The target was a DUF3885 domain-containing protein from Pseudomonadota.

Target sequence: MLESTSMIEQAFQVFGKNSFQNAIFYSNQQCLRFELSEGSEEASYVKMFTSALNKSTQIIDTIFEKSEKISICFAFPGDSYLSNFSVFKELKELQIDIPKNNFKLREWVEDDEWNRNYLFFNINKSELHKIIFGKLGTELGIKPSFWFDLYIYDINLGVLVHPYDDRGMDVVGTNKFMIKRLYKQYHSSLLDYDVNVMREWFGAL

Starting minibinder sequence: DPQERFDRLFRELLREVTRLEQHPDYAAAERGTASPEALAEIRKIERRIEELLEELMPAFKAIYDEGRQ

Computed backbone of the complex, before any changes:
Amino acid sequence: MLESTSMIEQAFQVFGKNSFQNAIFYSNQQCLRFELSEGSEEASYVKMFTSALNKSTQIIDTIFEKSEKISICFAFPGDSYLSNFSVFKELKELQIDIPKNNFKLREWVEDDEWNRNYLFFNINKSELHKIIFGKLGTELGIKPSFWFDLYIYDINLGVLVHPYDDRGMDVVGTNKFMIKRLYKQYHSSLLDYDVNVMREWFGAL
Amino acid sequence: DPQERFDRLFRELLREVTRLEQHPDYAAAERGTASPEALAEIRKIERRIEELLEELMPAFKAIYDEGRQ
Repeated sequence: MLESTSMIEQAFQVFGKNSFQNAIFYSNQQCLRFELSEGSEEASYVKMFTSALNKSTQIIDTIFEKSEKISICFAFPGDSYLSNFSVFKELKELQIDIPKNNFKLREWVEDDEWNRNYLFFNINKSELHKIIFGKLGTELGIKPSFWFDLYIYDINLGVLVHPYDDRGMDVVGTNKFMIKRLYKQYHSSLLDYDVNVMREWFGAL
Repeated sequence: DPQERFDRLFRELLREVTRLEQHPDYAAAERGTASPEALAEIRKIERRIEELLEELMPAFKAIYDEGRQ
């Protein structure tokens, strides 16, 4: 029986552990990288934030349109209770109810010489917009916000989204039909620097 | 209900951002070549976006404060 397989083990089996790390576009194949905020040097924080919020929400809502529950992974460094306390404080500010059926993993990262902590749980789709708001506001100083890494996925759909800040967002997964559809539908939002790689994977429009 | 107010403001904000970015004279307004009528319309949308964001931040915090009670 697979009843004892943890949410973490299932997520790592479907997406690979490297999809819950940094820079996941470059460690995956047939995936997408979107540019969220288009910054001239003179763009105001308001324009940067609201543009990024609009683009990310449109794409994320499209991906999870039929999802009833969405899975979240938060990842953060640290060895101490103070690091955990900061994360729990910010989670409370986001009004996210962490369900009893949550999963935690602590992993020593040799190259960084400290731990990477993972917190996995499910949310209702109604909680998504608060989480997107909090993540995209961090580098722009818009509150409430949180500093830890965010991964949003539906394991049955086979798609994972990683908005890493207000500038960009990666989409990876096993559902290559949906990913190719997103490539086509949101082509104008793809990051120019990486668009040639994505064109090699998915073809011309 | 604080959650409902947040959701309403969030959706309204995104509608106004879409309206701004899809405005036919938006590029001209950024270059300073838009007609006075187009520029006034764009500035009104921009002010509305700023107002919605300023309301949205405390609406988010109101959800948090209620949840602590």

All structures and outcomes here were predicted rather than measured, and real binding may differ.

The first candidate put alanine in place of Gly67, a residue of the binder's third helix that only grazed target Gln95. Its affinity was estimated to be close to that of the parent, the best design so far, and glycine stayed. Ala67 made no lasting contact with the target, so the added methyl group apparently had little to offer.

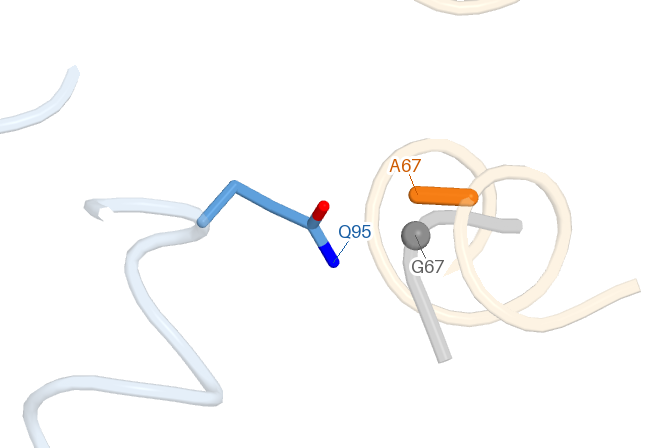
Alanine in place of binder Gly67 near target Gln95, with the old residue in gray, the new one in orange and the target's in blue. Each close-up shows one of several predicted models, with close polar atoms joined by dashes; the description keeps to bonds found in a majority of the models.

Next came tryptophan in place of Tyr64, whose ring lay against target Lys92, Glu93 and Gln95 from the third helix. Per the model, binding moved downward from the parent's, and the edit was dropped. Trp64 still met Glu93 and Gln95 and made a backbone hydrogen bond to the latter, but lost Lys92. The larger ring may have fitted this polar patch poorly.

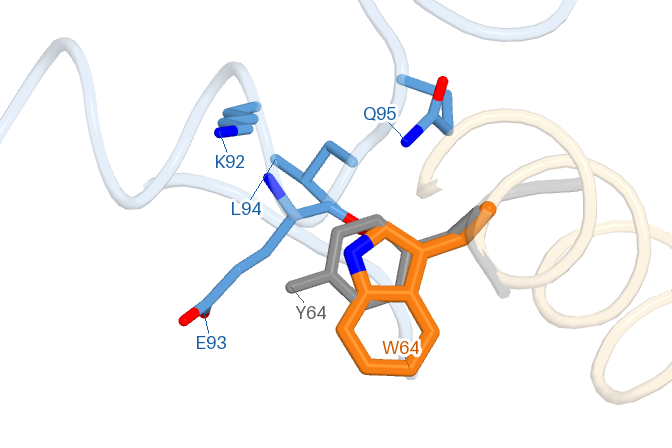
Tryptophan in place of binder Tyr64, with target Lys92, Glu93, Leu94 and Gln95.

Glutamine was tried in place of Leu56, which rested on target Phe133 from the middle of the third helix. With this edit, binding was expected to weaken greatly, and the parent was retained. The binder could no longer be placed reliably on the target. A polar amide was probably a poor substitute for leucine's hydrocarbon against an aromatic ring.

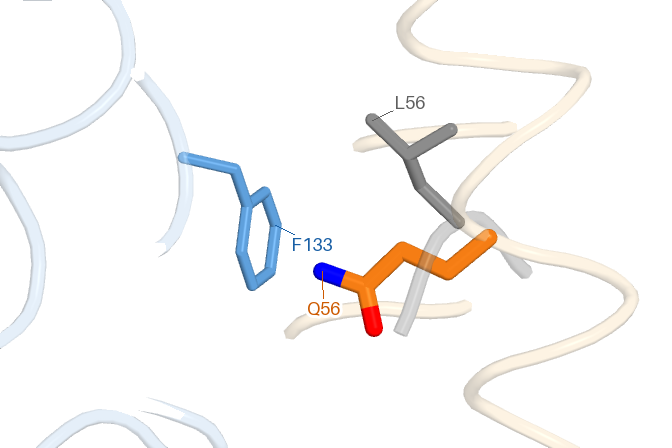
Glutamine in place of binder Leu56, with target Phe133.

In the binder's first helix, isoleucine went in place of Leu14, which touched target Leu53, Asn54 and Thr57. Compared with the parent, this produced looser predicted binding and was not kept. Ile14 held on to Leu53 and Asn54 but lost Thr57, while binder Glu21 gained a hydrogen bond to Asn54. Branching closer to the backbone likely left isoleucine less able to fill the same space.

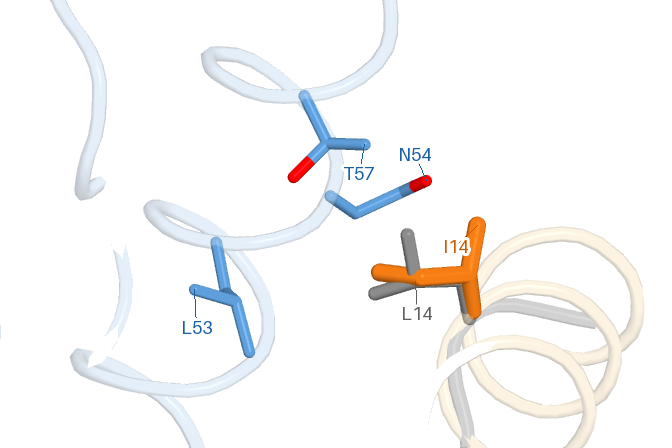
Isoleucine in place of binder Leu14, with target Leu53, Asn54 and Thr57.

Near the start of that helix, phenylalanine was put in place of Gln3, which only brushed target Ser126 and Lys130. Introducing it sharply decreased the computed affinity relative to the parent, so glutamine remained. No dependable bound arrangement emerged, and the faint original contacts did not explain so large a loss. A bulky nonpolar ring may have been ill suited to these polar neighbours.

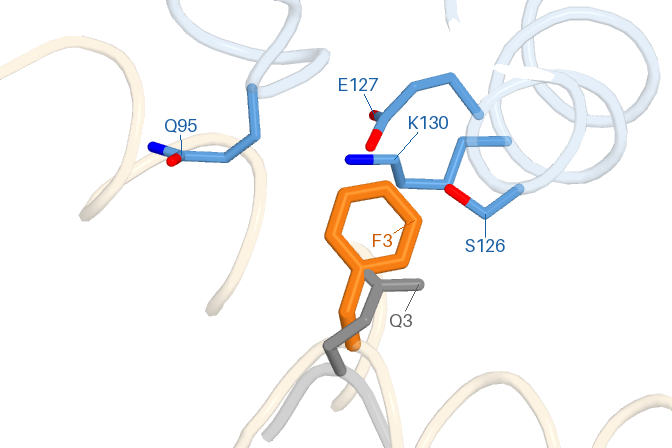
Phenylalanine in place of binder Gln3, overlaid on the parent's pose, with target Gln95, Ser126, Glu127 and Lys130.

Another candidate carried alanine in place of Tyr64, removing the ring that lay on target Lys92, Glu93 and Gln95. Its affinity was estimated to be higher than the parent's, and it became the new parent. Ala64 made only a backbone hydrogen bond to Gln95. Together with the tryptophan result, this suggested that bulk here cost more than its contacts returned; alanine's strong preference for helices may also have helped.

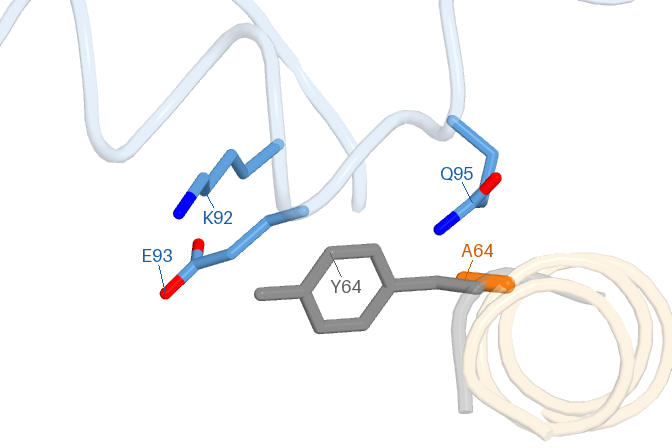
Alanine in place of binder Tyr64, with target Lys92, Glu93 and Gln95.

On the Ala64 parent, lysine went in place of Leu56, the third-helix neighbour of target Phe133. Modelled binding moved steeply downward, and leucine was kept. As with glutamine, the binder found no well-defined position on the target. Both results pointed to a need for a nonpolar side chain here, since covering a charged or polar group strips it of water.

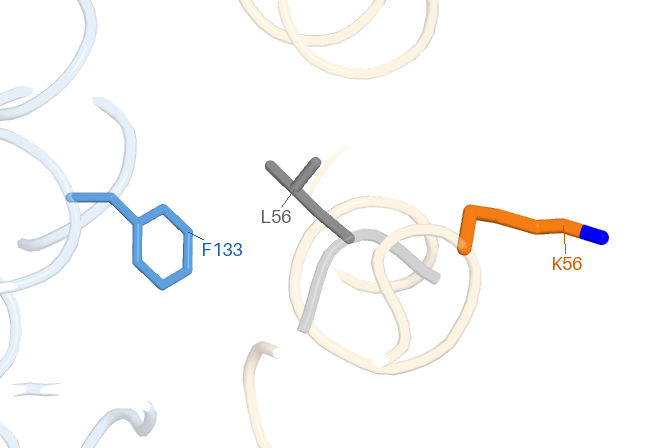
Lysine in place of binder Leu56, overlaid on the parent's pose, with target Phe133.

Histidine was then put in place of Glu21, a first-helix residue hydrogen bonded to target Ser51. The prediction was that binding would become far weaker than the parent's, and the edit was discarded. His21 hydrogen bonded to the backbone of target Thr50 and pressed against Thr50, Ser51 and Asn54. The binder shifted, however, and its Leu13, Leu53 and Phe60 lost contact with target Thr50, Val46 and Lys130, respectively. Accommodating the ring seemed to disturb packing across the interface.

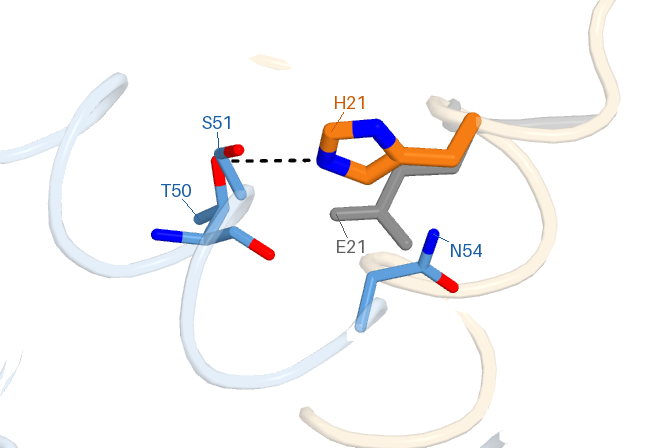
Histidine in place of binder Glu21, with the parent overlaid on the new pose beside target Thr50, Ser51 and Asn54.

At the end of the third helix, lysine was tried in place of Arg68, which in this parent only skimmed target Glu93 and Gln95. The edit produced about equivalent predicted binding, and arginine stayed. Lys68 touched the same residues just as lightly, consistent with an exchange of long, positively charged side chains at the rim of the interface.

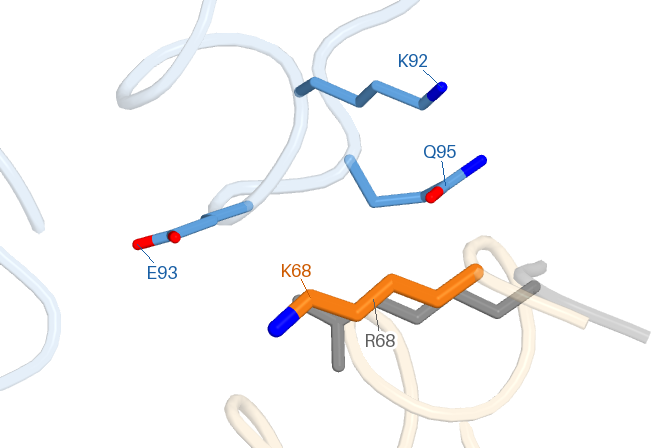
Lysine in place of binder Arg68, with target Lys92, Glu93 and Gln95.

The following candidate had arginine in place of Ala64, whose contact was a backbone hydrogen bond to target Gln95. Introducing it decreased the modelled affinity relative to the parent, so alanine was retained. Arg64 preserved the hydrogen bond and also lay against Gln95. Like tyrosine and tryptophan, it touched more than alanine yet fared worse, which again suggested a preference for a small residue.

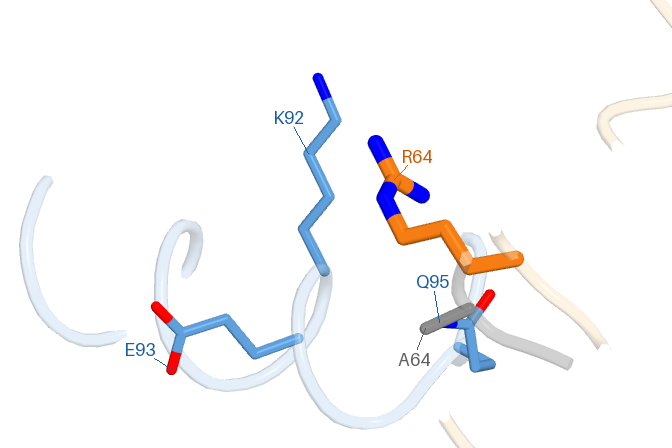
Arginine in place of binder Ala64, with target Lys92, Glu93 and Gln95.

Aspartate went in place of Gly67, which still made only glancing contact with target Gln95. This candidate's affinity was estimated to be lower than the parent's, and it was set aside. Asp67 did settle against Gln95. Since alanine had been tolerated, the cost may have come from a negative charge near target Asp97 or at the helix's C-terminal end, where such charges are generally unfavorable.

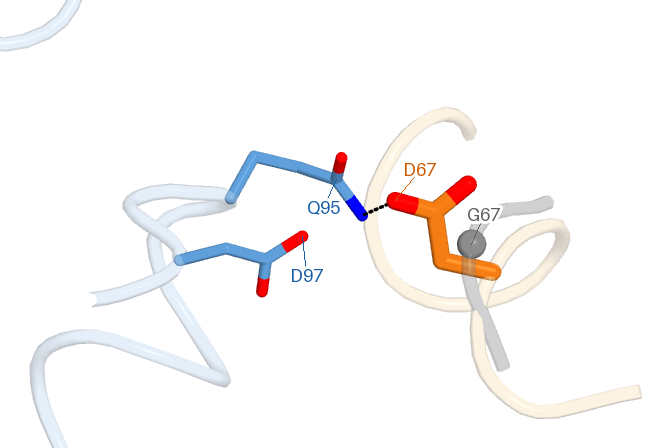
Aspartate in place of binder Gly67, with target Gln95 and Asp97.

Tyrosine was put in place of Phe60, a third-helix residue nestled among target Leu94, Lys130, Phe133 and Pro144. Per the model, binding moved upward from the parent's, and the edit was carried forward with Ala64. Tyr60 gave up Lys130, kept the others, reached target Gly134, Ile142 and Lys143, and hydrogen bonded to the backbone of Pro144. Binder Ala64 also came to rest on Pro144. The hydroxyl probably tied the ring to this target loop while preserving aromatic packing.

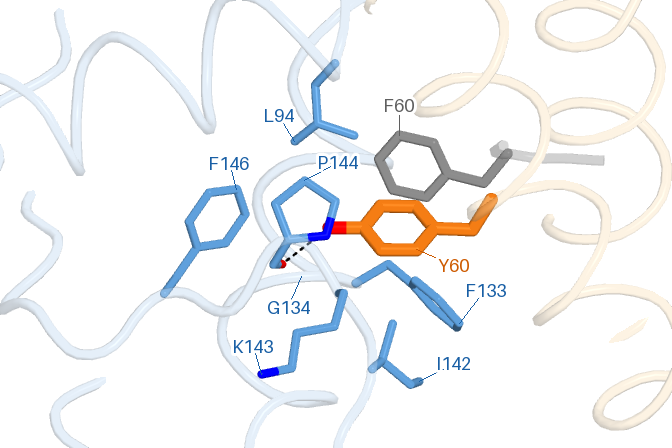
Tyrosine in place of binder Phe60, with target Leu94, Phe133, Gly134, Ile142, Lys143 and Pro144.

One position along, glutamine went in place of Lys61, which had touched target Pro144 in the starting design but had no consistent contact in the parent. With this edit, binding was expected to improve, and the candidate became the parent. Gln61 merely brushed target Lys143, so direct contacts did not explain the gain. An uncharged but still polar side chain may have suited a spot beside that lysine.

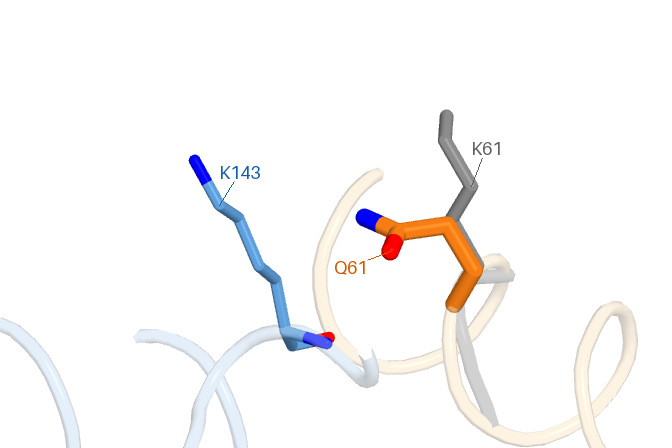
Glutamine in place of binder Lys61, with target Lys143.

Back in the first helix, leucine was tried in place of Phe6, which lay against target His129, Lys130 and Phe133. Compared with the parent, this produced much looser computed binding, and phenylalanine stayed. The predicted complex was too uncertain to assign new contacts. Leucine, although hydrophobic, presumably lacked the broad, flat face needed to span this stretch of target helix.

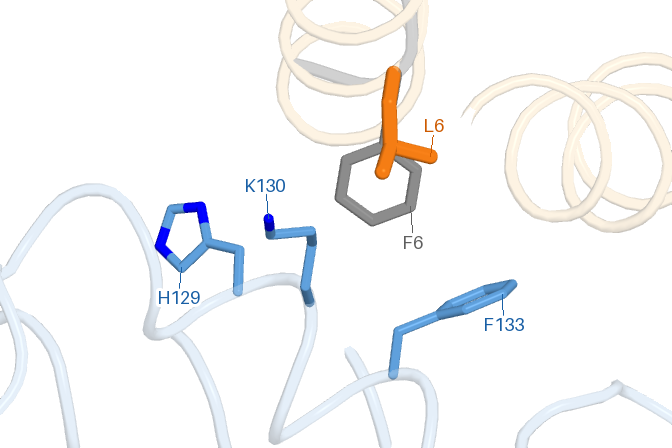
Leucine in place of binder Phe6, overlaid on the parent's pose, with target His129, Lys130 and Phe133.

Leucine was also put in place of Gln61, the third-helix residue lightly touching target Lys143. Introducing it greatly decreased the predicted affinity relative to the parent, and glutamine was kept. No reliable placement of the binder resulted, and the contacts left the size of the loss unexplained. Because leucine is also uncharged, removing lysine's charge was apparently not enough here; polarity seemed to matter too.

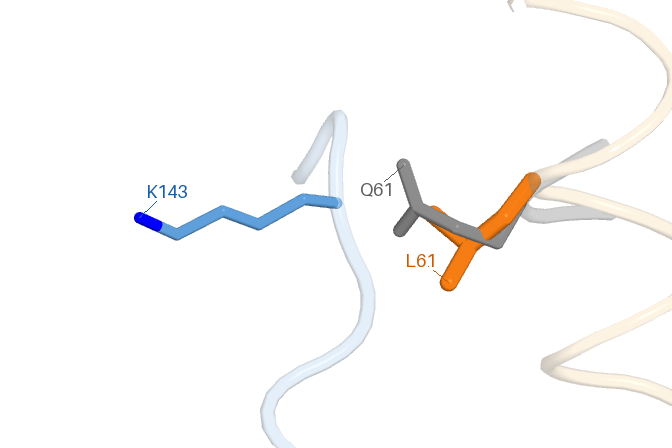
Leucine in place of binder Gln61, overlaid on the parent's pose, with target Lys143.

The best design overall carried tyrosine in place of Phe60, glutamine in place of Lys61 and alanine in place of Tyr64. It was predicted to bind far better than the starting design, with a confidently modelled interface.

Final sequence: DPQERFDRLFRELLREVTRLEQHPDYAAAERGTASPEALAEIRKIERRIEELLEELMPAYQAIADEGRQ

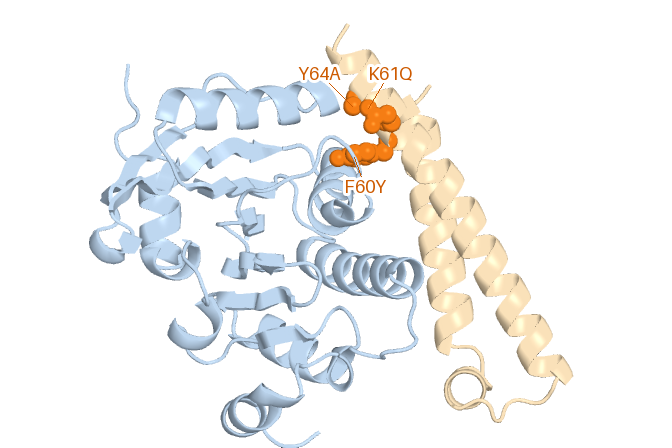
The whole final complex, with the target in pale blue, the binder in pale orange and the side chains that differ from the start as orange spheres.

For this target, the predictions favored a hydrophobic core around target Phe133, formed by binder Phe6, Phe10, Leu53, Leu56 and Tyr60. They preferred an aromatic ring at binder position 6, a nonpolar side chain at 56, and at 60 a ring able to hydrogen bond to the backbone of target Pro144. Alongside, binder Leu13, Leu14, Val17 and Ile49 covered the target helix from Thr50 to Thr57, with leucine preferred to isoleucine at 14. Polar contacts completed the interface: binder Glu21 hydrogen bonded to target Ser51 and, among untested positions, Thr18 bonded to target Asn54 and Gln58, while Glu30 and Glu46 formed salt bridges with target Lys47.

At the binder's rim, the predictions favored a neutral polar residue at 61, a small one at 64, and glycine or alanine at 67, while 68 accepted arginine or lysine. They disfavored polar or charged groups at 56, phenylalanine at 3, leucine at 6 or 61, histidine at 21, bulk at 64 and aspartate at 67, even where the new side chain itself touched more of the target.